Replacements in a minibinder against a DUF2513 domain-containing protein

The target is a DUF2513 domain-containing protein from the Terrabacteria group.

Target sequence: MKRDLDIIIQVLKYIEEHNTATNTIVVELEEYETEEEKENVQYQVQLLREAGYIEAKATLSPYQFYVKTMTWKGHDFLDAARDQSVVEKAKDLVKRKGLEFSTLPIDIAKDYLVHTLKSMIGL

Starting binder sequence: QSVRERRRFLRRLERSEIAREMSPQLRAMLQELLEFDVDDDPFDQQIFRMMFEQFMRRFRRERAQ

This is the structural model for those sequences.
């Protein structure tokens, strides 16, 4: 299983939408229906936890993560990645350079997103 | 109801004849619940309840088969 920034953005959006100050959630993305796809989504959640973007508790049986909260670092990245049209334009820019956005180092991906956002609003 | 009451129920279930009929996956879920360390932290208590409910749903489903 590989890190996938497209799934990571969807995971962070899901957490922002469903997580409250007092609840714990398990991320379930409707587009990922097979057992292999669900496992891959939980793997992205694991990577986010290890990187300090979320706080979560793991189980093995089944393999899944109970998300407690998104950290400041997680919010900061999501704020750059929130608008889907910004993400799509950033992907186009990266693709013209012969690269794939989904596999970029996360700091570089954030830089492209911020750059694209500034360009779209005339900065 | 409480984490203590649920844990007591799970320990009784683990030692019963019913436990020998559980699928390996269901037994693994049971063992993880029994080993889950729950302090007075409200998040850990909530997580335990969610794990317990998931176990009970699968347990009831297997018994109905």
């Amino acid at each position: 299983m590989k890190r996938d920034l497209d799934i990571i953005i969807q995971v962070l959006k899901y957490i922002e939408e469903h997580n409250t100050a007092t609840n714990t959630i398990v991320v379930e993305l409707e587009e990922y229906e097979t057992e292999e796809e669900k496992e891959n989504v939980q793997y992205q959640v694991q990577l986010l936890r290890e990187a300090g973007y979320i706080e979560a508790k793991a189980t093995l049986s089944p393999y899944q993560f109970y998300v407690k909260t998104m950290t400041w670092k997680g919010h900061d990245f999501l704020d750059a990645a929130r608008d889907q049209s910004v993400v799509e334009k950033a992907k186009d820019l990266v693709k013209r350079k012969g690269l794939e956005f989904s596999t970029l180092p996360i700091d570089i991906a954030k830089d492209y997103l911020v750059h694209t956002l500034k360009s779209m609003i005339g900065l | 109801q409480s984490v203590r009451e649920r844990r007591r129920f799970l320990r009784r279930l683990e030692r019963s004849e019913i436990a020998r009929e559980m699928s390996p996956q269901l037994r693994a879920m049971l063992q993880e619940l029994l080993e889950f360390d729950v302090d007075d932290d409200p998040f850990d208590q909530q997580i335990f309840r969610m794990m317990f409910e998931q176990f009970m749903r699968r347990f009831r489903r297997e018994r109905a088969q």

Every structure and binding effect described here is predicted by computation, and none is measured.

Step 1. Binder residues Val3 and Phe9 lie in helix 1, and neither makes lasting contact with the target. What do p.Val3Ile and p.Phe9Thr do together? Prediction: The pair comes out ahead, and this variant becomes the parent sequence, the design against which further replacements are compared. Neither new residue engages the target, so contacts do not explain the gain, and neither replacement can be credited alone.

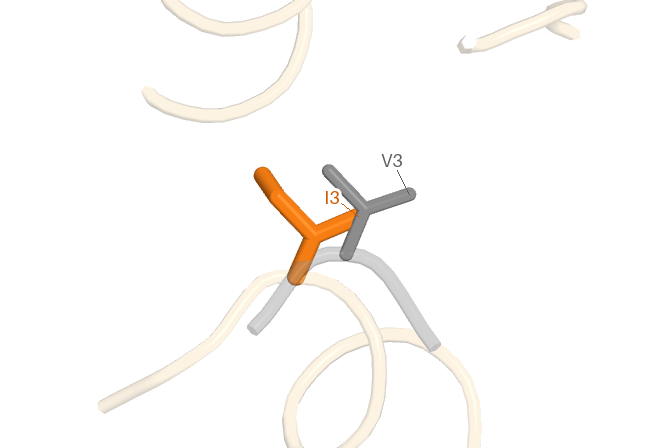
The site of p.Val3Ile, with the old side chain in gray and the new in orange; target residues, blue in these close-ups, are too distant to be drawn. Throughout, dashed lines are the polar contacts of just the one model drawn; the discussion ignores those that don't recur across predictions.

Step 2. In binder helix 4, Phe43 rests against target Asn23 and Lys68, and Met51 against target Thr59 and Tyr66. How does p.Phe43Tyr fare alongside p.Met51Arg? Prediction: The variant falls far behind and is dropped. It has no reliable placement on the target. Burying a charged arginine in place of methionine may be costly, but the added tyrosine hydroxyl could share the blame.

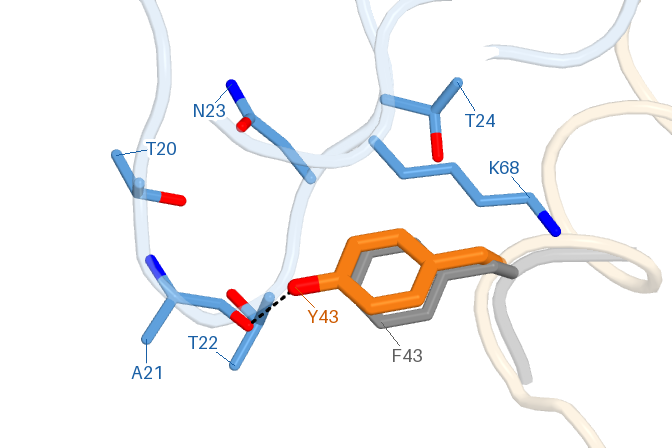
The p.Phe43Tyr site with target residues Thr20 through Thr24 and Lys68.

Step 3. Phe36, in a binder loop, leans on target Lys57, while Asp44 in helix 4 forms salt bridges with target Lys57 and Lys68. What follows from p.Phe36Gln with p.Asp44Trp? Prediction: The effect is negative, and the parent sequence stays. Gln36 has no persistent contact, and Trp44 lies against target Lys57 without the salt bridges. Losing the ring at 36 from the lysine's hydrocarbon stem may matter, though the changes at 44 could too.

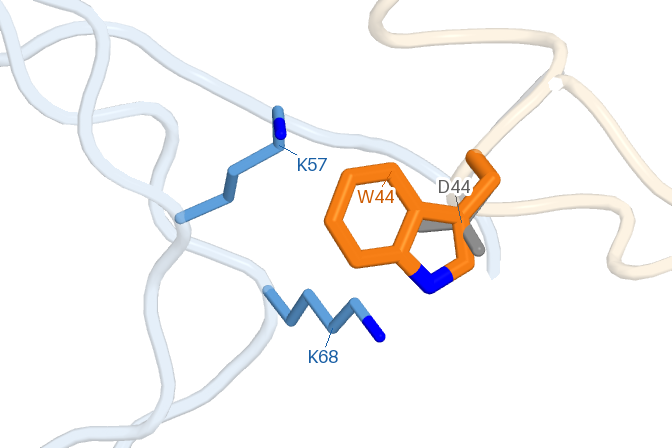
The p.Asp44Trp site beside target Lys57 and Lys68.

Step 4. Glu32, in binder helix 3, contacts target Thr59 and Leu60 and hydrogen-bonds to the backbone of target Leu60 and Ser61. What is the effect of p.Glu32Pro? Prediction: It is strongly negative, and Glu32 is retained. No dependable complex emerges. Proline lacks the carboxylate that holds this target loop, and it probably also distorts the helix, having no backbone NH to donate.

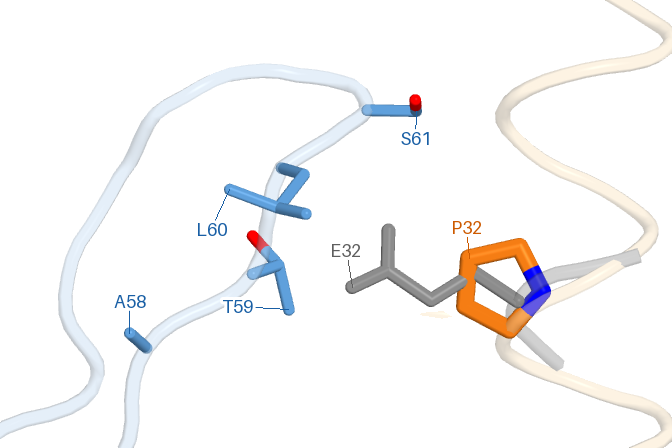
The p.Glu32Pro variant laid onto the parent's pose, near target Ala58, Thr59, Leu60 and Ser61.

Step 5. The ring of binder Phe43 touches target Asn23 and Lys68. How does p.Phe43Val compare? Prediction: Valine comes out behind and is not kept. Its position on the target is uncertain, so no new contacts can be assigned. A short, branched side chain probably cannot cover the surface that the ring spans.

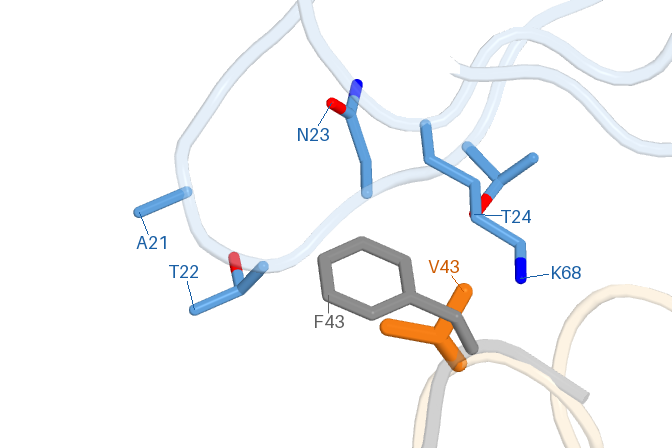
The p.Phe43Val site with target Ala21 through Thr24 and Lys68.

Step 6. Ala28, in binder helix 3, only grazes target Ser61. What happens with p.Ala28Gly? Prediction: The effect is negative, so alanine remains. Gly28 brushes the same serine, leaving contacts with little to explain. Glycine favors a helix much less than alanine does, and it may loosen the segment that presents binder Met29 and Glu32.

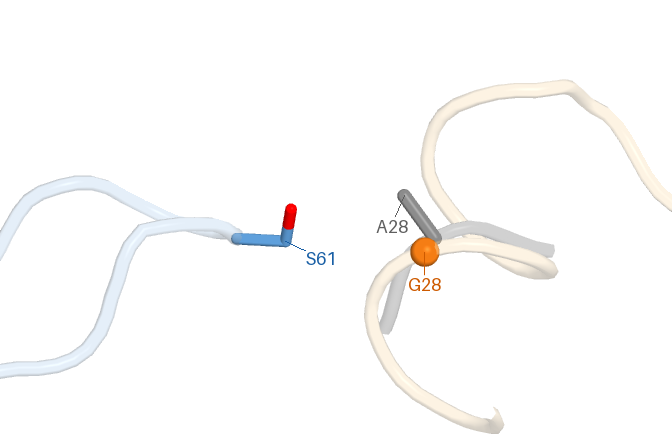
The p.Ala28Gly site next to target Ser61.

Step 7. Binder Phe43 still sits against target Asn23 and Lys68. How does the flexible, nonpolar side chain of p.Phe43Met do there? Prediction: It comes out behind, and the parent sequence is unchanged. Met43 contacts target Thr24 and Lys68. Binder Asp41 gains a salt bridge to that lysine, while binder Gln46 loses its hydrogen bond to the backbone of target Thr22. Hydrophobicity alone seems insufficient, and a flat, rigid ring may fit better.

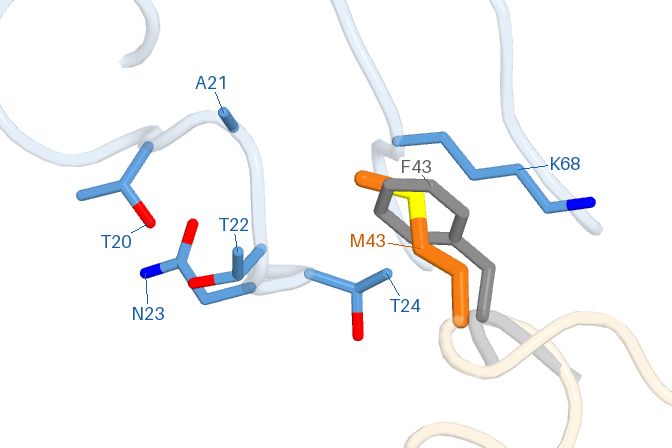
The p.Phe43Met site with target Thr20 through Thr24 and Lys68.

Step 8. Ile47, in binder helix 4, nestles against target Thr24, Lys57 and Tyr66. What does p.Ile47Trp do? Prediction: Tryptophan comes out far behind and is discarded. The binder no longer settles into a credible position. With target side chains already close around this site, the large indole probably keeps the helix from lying against the strands.

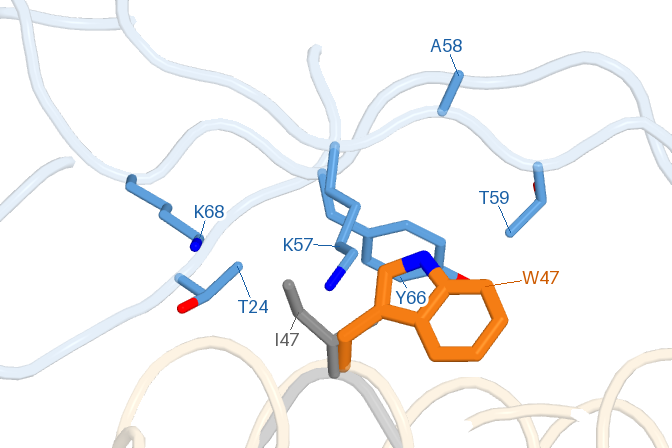
The p.Ile47Trp variant laid onto the parent's pose, with target residues including Thr24, Lys57, Thr59 and Tyr66.

Step 9. Met29, in binder helix 3, lies against Ser61 and Pro62 of a target loop. What comes of p.Met29Ile? Prediction: The effect is strongly negative, and methionine stays. The model cannot place the variant with confidence. Isoleucine is also nonpolar, but it is shorter and branches near the backbone, so it may lack the reach and flexibility to follow this loop.

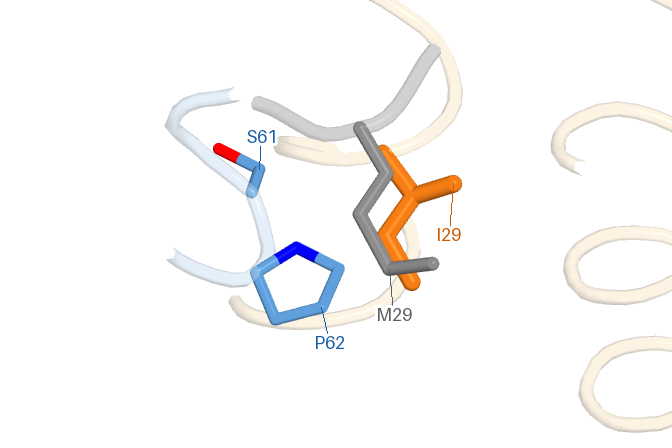
The p.Met29Ile site beside target Ser61 and Pro62.

Step 10. Binder Thr9 makes no lasting target contact, whereas Phe43 meets target Asn23 and Lys68. How does p.Thr9Phe, which restores the starting residue, combine with p.Phe43Tyr? Prediction: The combination comes out behind and is set aside. Phe9 stays off the target, and Tyr43 retains only the Lys68 contact. Binder Asp44 loses its salt bridge to target Lys57, and binder Gln46 its bond to the backbone of target Thr22. The hydroxyl may shift helix 4, but undoing part of step 1 could also be responsible.

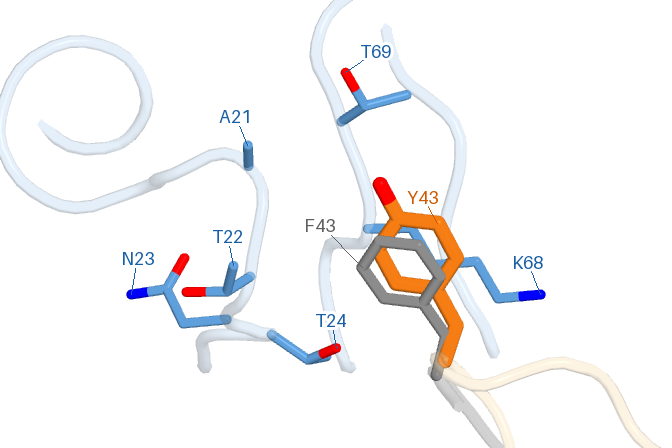
The p.Phe43Tyr site with target Ala21 through Thr24, Lys68 and Thr69.

Step 11. Binder Asp44 pairs its negative charge with target Lys57 and Lys68. What is the result of p.Asp44Leu? Prediction: Leucine comes out ahead and enters the parent sequence. The salt bridges are gone, as is the bond from binder Gln46 to the backbone of target Thr22, but Leu44 and binder Phe43 both now press on target Lys57. Exposed salt bridges compete with water, so covering the lysine's nonpolar stem may be worth more. Tryptophan also touched this lysine in step 3, but it is bulkier and came with the loss of Phe36.

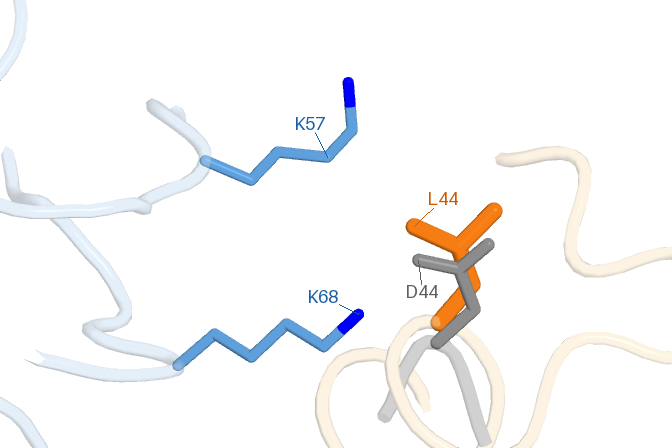
The p.Asp44Leu site beside target Lys57 and Lys68.

Step 12. In the new parent sequence, binder Ile47 contacts target Lys57 and Tyr66. How does p.Ile47Val perform? Prediction: The effect is positive, and Val47 is carried forward. Valine keeps both contacts, and binder Phe43 now also reaches target Ala56. Removing one carbon may let helix 4 sit closer to the strands, a reading consistent with the large setback from tryptophan here.

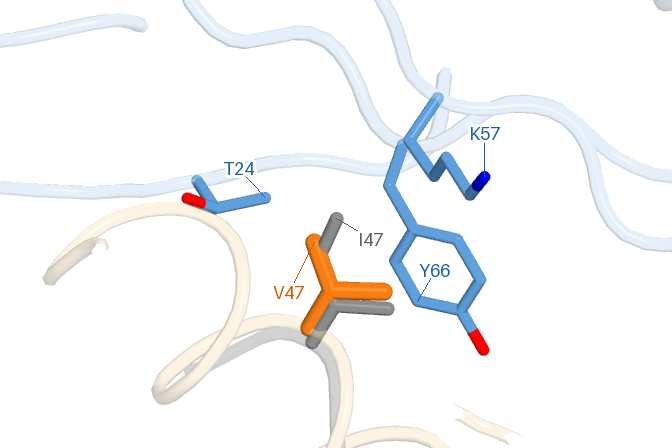
The p.Ile47Val site with target Thr24, Lys57 and Tyr66.

Step 13. Binder Ala28 lightly touches target Ser61, and Met50 in helix 4 rests on target Thr24 and Tyr66. What do p.Ala28Val and p.Met50Phe do jointly? Prediction: They come out far behind, and neither is kept. Both new residues keep the old partners. However, binder Met29 loses target Pro62, and binder Phe43 trades target Ala56 for Val67. A rigid ring at 50 may displace the binder, or valine, a poorer helix former than alanine, may disturb helix 3. The two cannot be separated here.

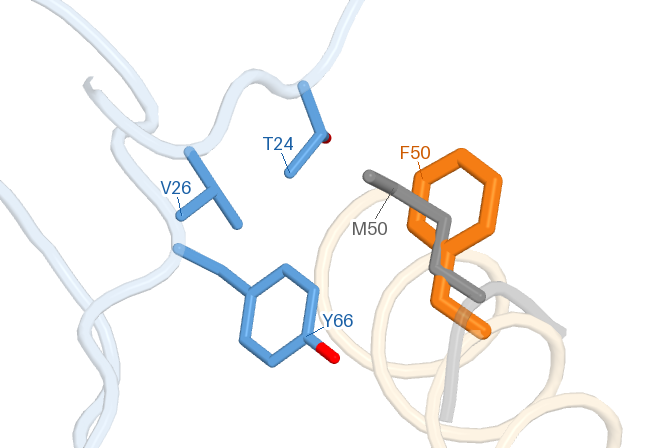
The p.Met50Phe site with target Thr24, Val26 and Tyr66.

Step 14. Binder Glu32 touches target Thr59 and Leu60 and bonds to the backbone of target Leu60 and Ser61. Gln46, in binder helix 4, contacts target Asn23 and hydrogen-bonds to target Thr24. What follows from p.Glu32Tyr with p.Gln46Ser? Prediction: The effect is strongly negative, so the parent sequence stands. No trustworthy bound arrangement appears. Tyrosine probably cannot reproduce the carboxylate's hold on the backbone, and serine may be too short to reach its loop, though neither is tested alone.

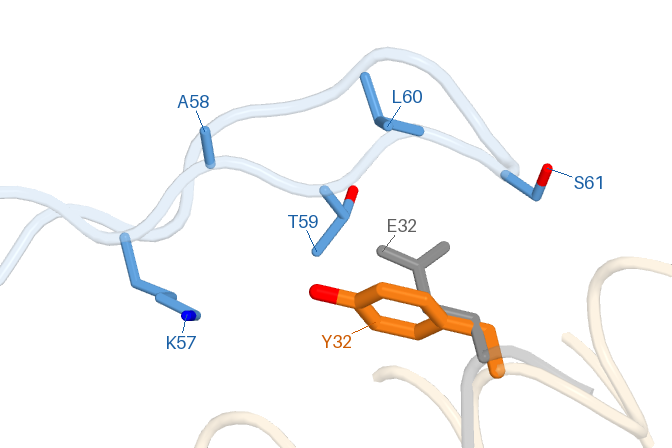
The p.Glu32Tyr site with target Lys57 through Ser61.

Step 15. Arg15, in binder helix 1, has no sustained contact with the target. What does the charge reversal p.Arg15Glu do? Prediction: The variant comes out about level and is not adopted. Glu15 also stays clear of the target, which suggests that charge at this position matters little to the interface.

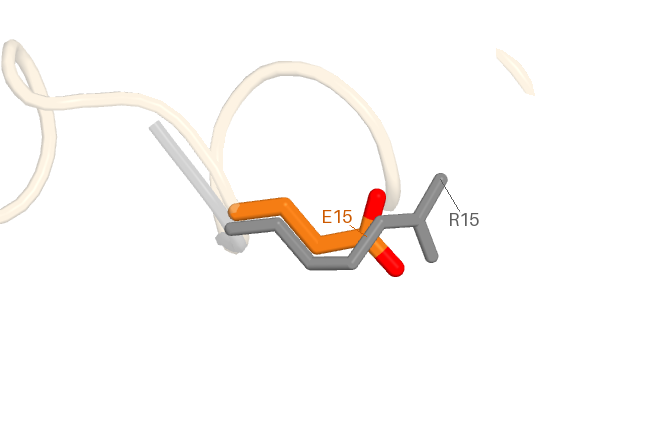
The p.Arg15Glu site, with no target residue near enough to draw.

Step 16. Neighboring binder Glu14 likewise makes no lasting target contact. What about the opposite reversal, p.Glu14Arg? Prediction: The effect is essentially neutral, and Glu14 stays. Arg14 finds no target partner. Elsewhere, binder Gln46 loses its hydrogen bond to target Thr24 without an evident penalty, hinting that this bond contributes little.

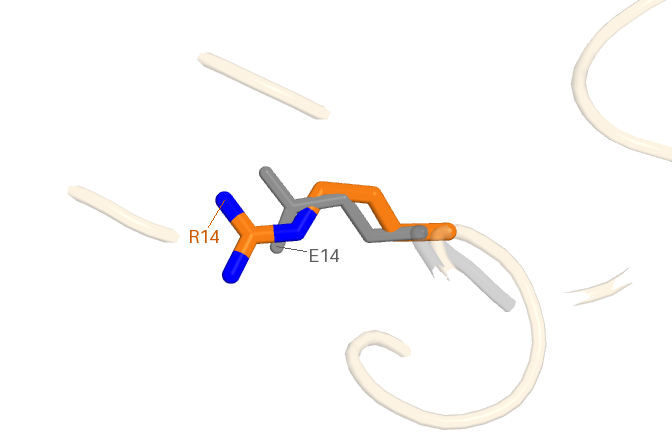
The p.Glu14Arg site, with no target residue within drawing range.

Step 17. Binder Phe43 now contacts target Thr24, Ala56, Lys57 and Lys68. How does p.Phe43Glu fare among these residues? Prediction: Glutamate comes out far behind and is rejected. The model finds no convincing way to seat the binder. Although lysines are nearby, this site appears to favor a nonpolar ring against their stems over an opposite charge, which is costly to withdraw from water.

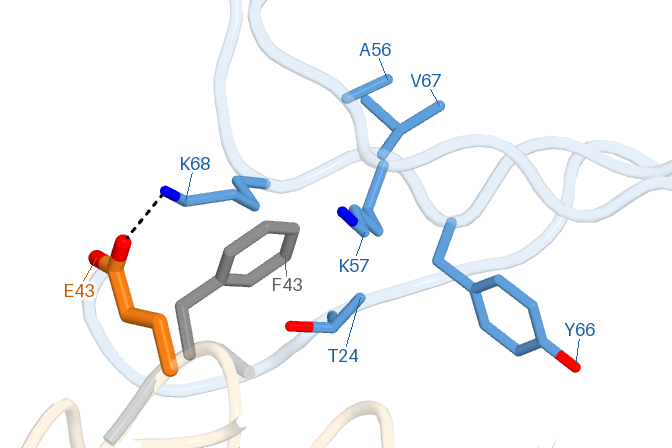
The p.Phe43Glu site with target Thr24, Ala56, Lys57 and Tyr66 through Lys68.

Step 18. Binder Gln46 lies against target Asn23 and Thr24 and hydrogen-bonds to the latter. What changes with p.Gln46Glu? Prediction: The variant is roughly even with the parent sequence, which keeps glutamine. Glu46 only skims target Thr24, and the hydrogen bond disappears. As in step 16, that bond seems dispensable, perhaps because water can satisfy these polar groups instead.

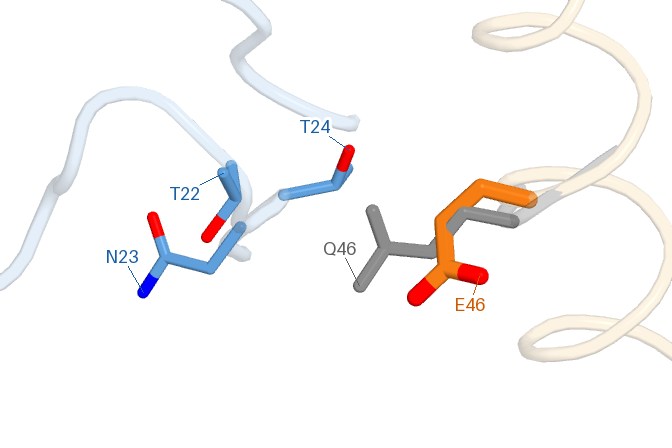
The p.Gln46Glu site with target Thr22, Asn23 and Thr24.

Step 19. Binder Glu32 extends along target Thr59 and Leu60 and bonds to the backbone of target Leu60 and Ser61. What does p.Glu32Asp do, with the same charge on a shorter side chain? Prediction: The effect is negative, and glutamate is retained. Asp32 hydrogen-bonds to the backbone and side chain of target Ser61 but gives up target Thr59 and Leu60, while binder Phe43 loses target Ala56. Glutamate's extra length appears necessary to engage the loop fully.

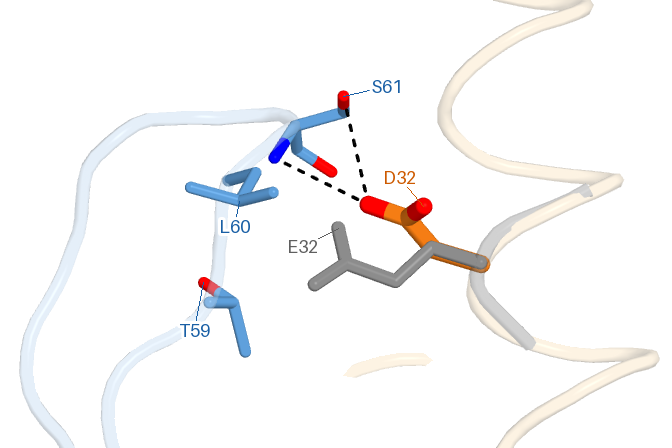
The p.Glu32Asp site with target Thr59, Leu60 and Ser61.

The best design is the parent sequence from step 12, carrying p.Val3Ile, p.Phe9Thr, p.Asp44Leu and p.Ile47Val. It comes out far ahead of the starting binder in the prediction, and its interface is modelled with confidence.

Final binder sequence: QSIRERRRTLRRLERSEIAREMSPQLRAMLQELLEFDVDDDPFLQQVFRMMFEQFMRRFRRERAQ

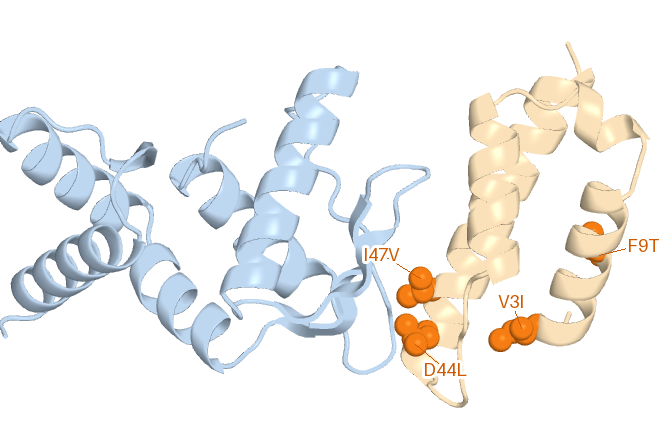
The final complex, with the target in pale blue, the binder in pale orange and the side chains that differ from the start as orange spheres.

Against this target, the predictions favor a largely nonpolar face on binder helix 4, laid over target Lys57, Tyr66 and their neighbors. They favor phenylalanine at binder position 43, leucine over aspartate at 44, and a small nonpolar valine at 47. Binder Phe36, Met50 and Met51 complete this surface and are worth keeping, although they were replaced only in pairs with other residues. Binder Gln54 touches target Pro62 and hydrogen-bonds to target Gln64 and Tyr66, but its importance is untested.

On binder helix 3, the predictions favor a long, flexible methionine at 29 against target Ser61 and Pro62, glutamate at 32 to reach the backbone of target Leu60 and Ser61, and helix-supporting alanine at 28. Binder positions 14 and 15 tolerate charge reversal, and 46 accepts glutamate. The predictions disfavor tryptophan at 47, isoleucine at 29, glycine at 28, proline or a shorter acid at 32, and giving up the ring at 43, above all for a negative charge.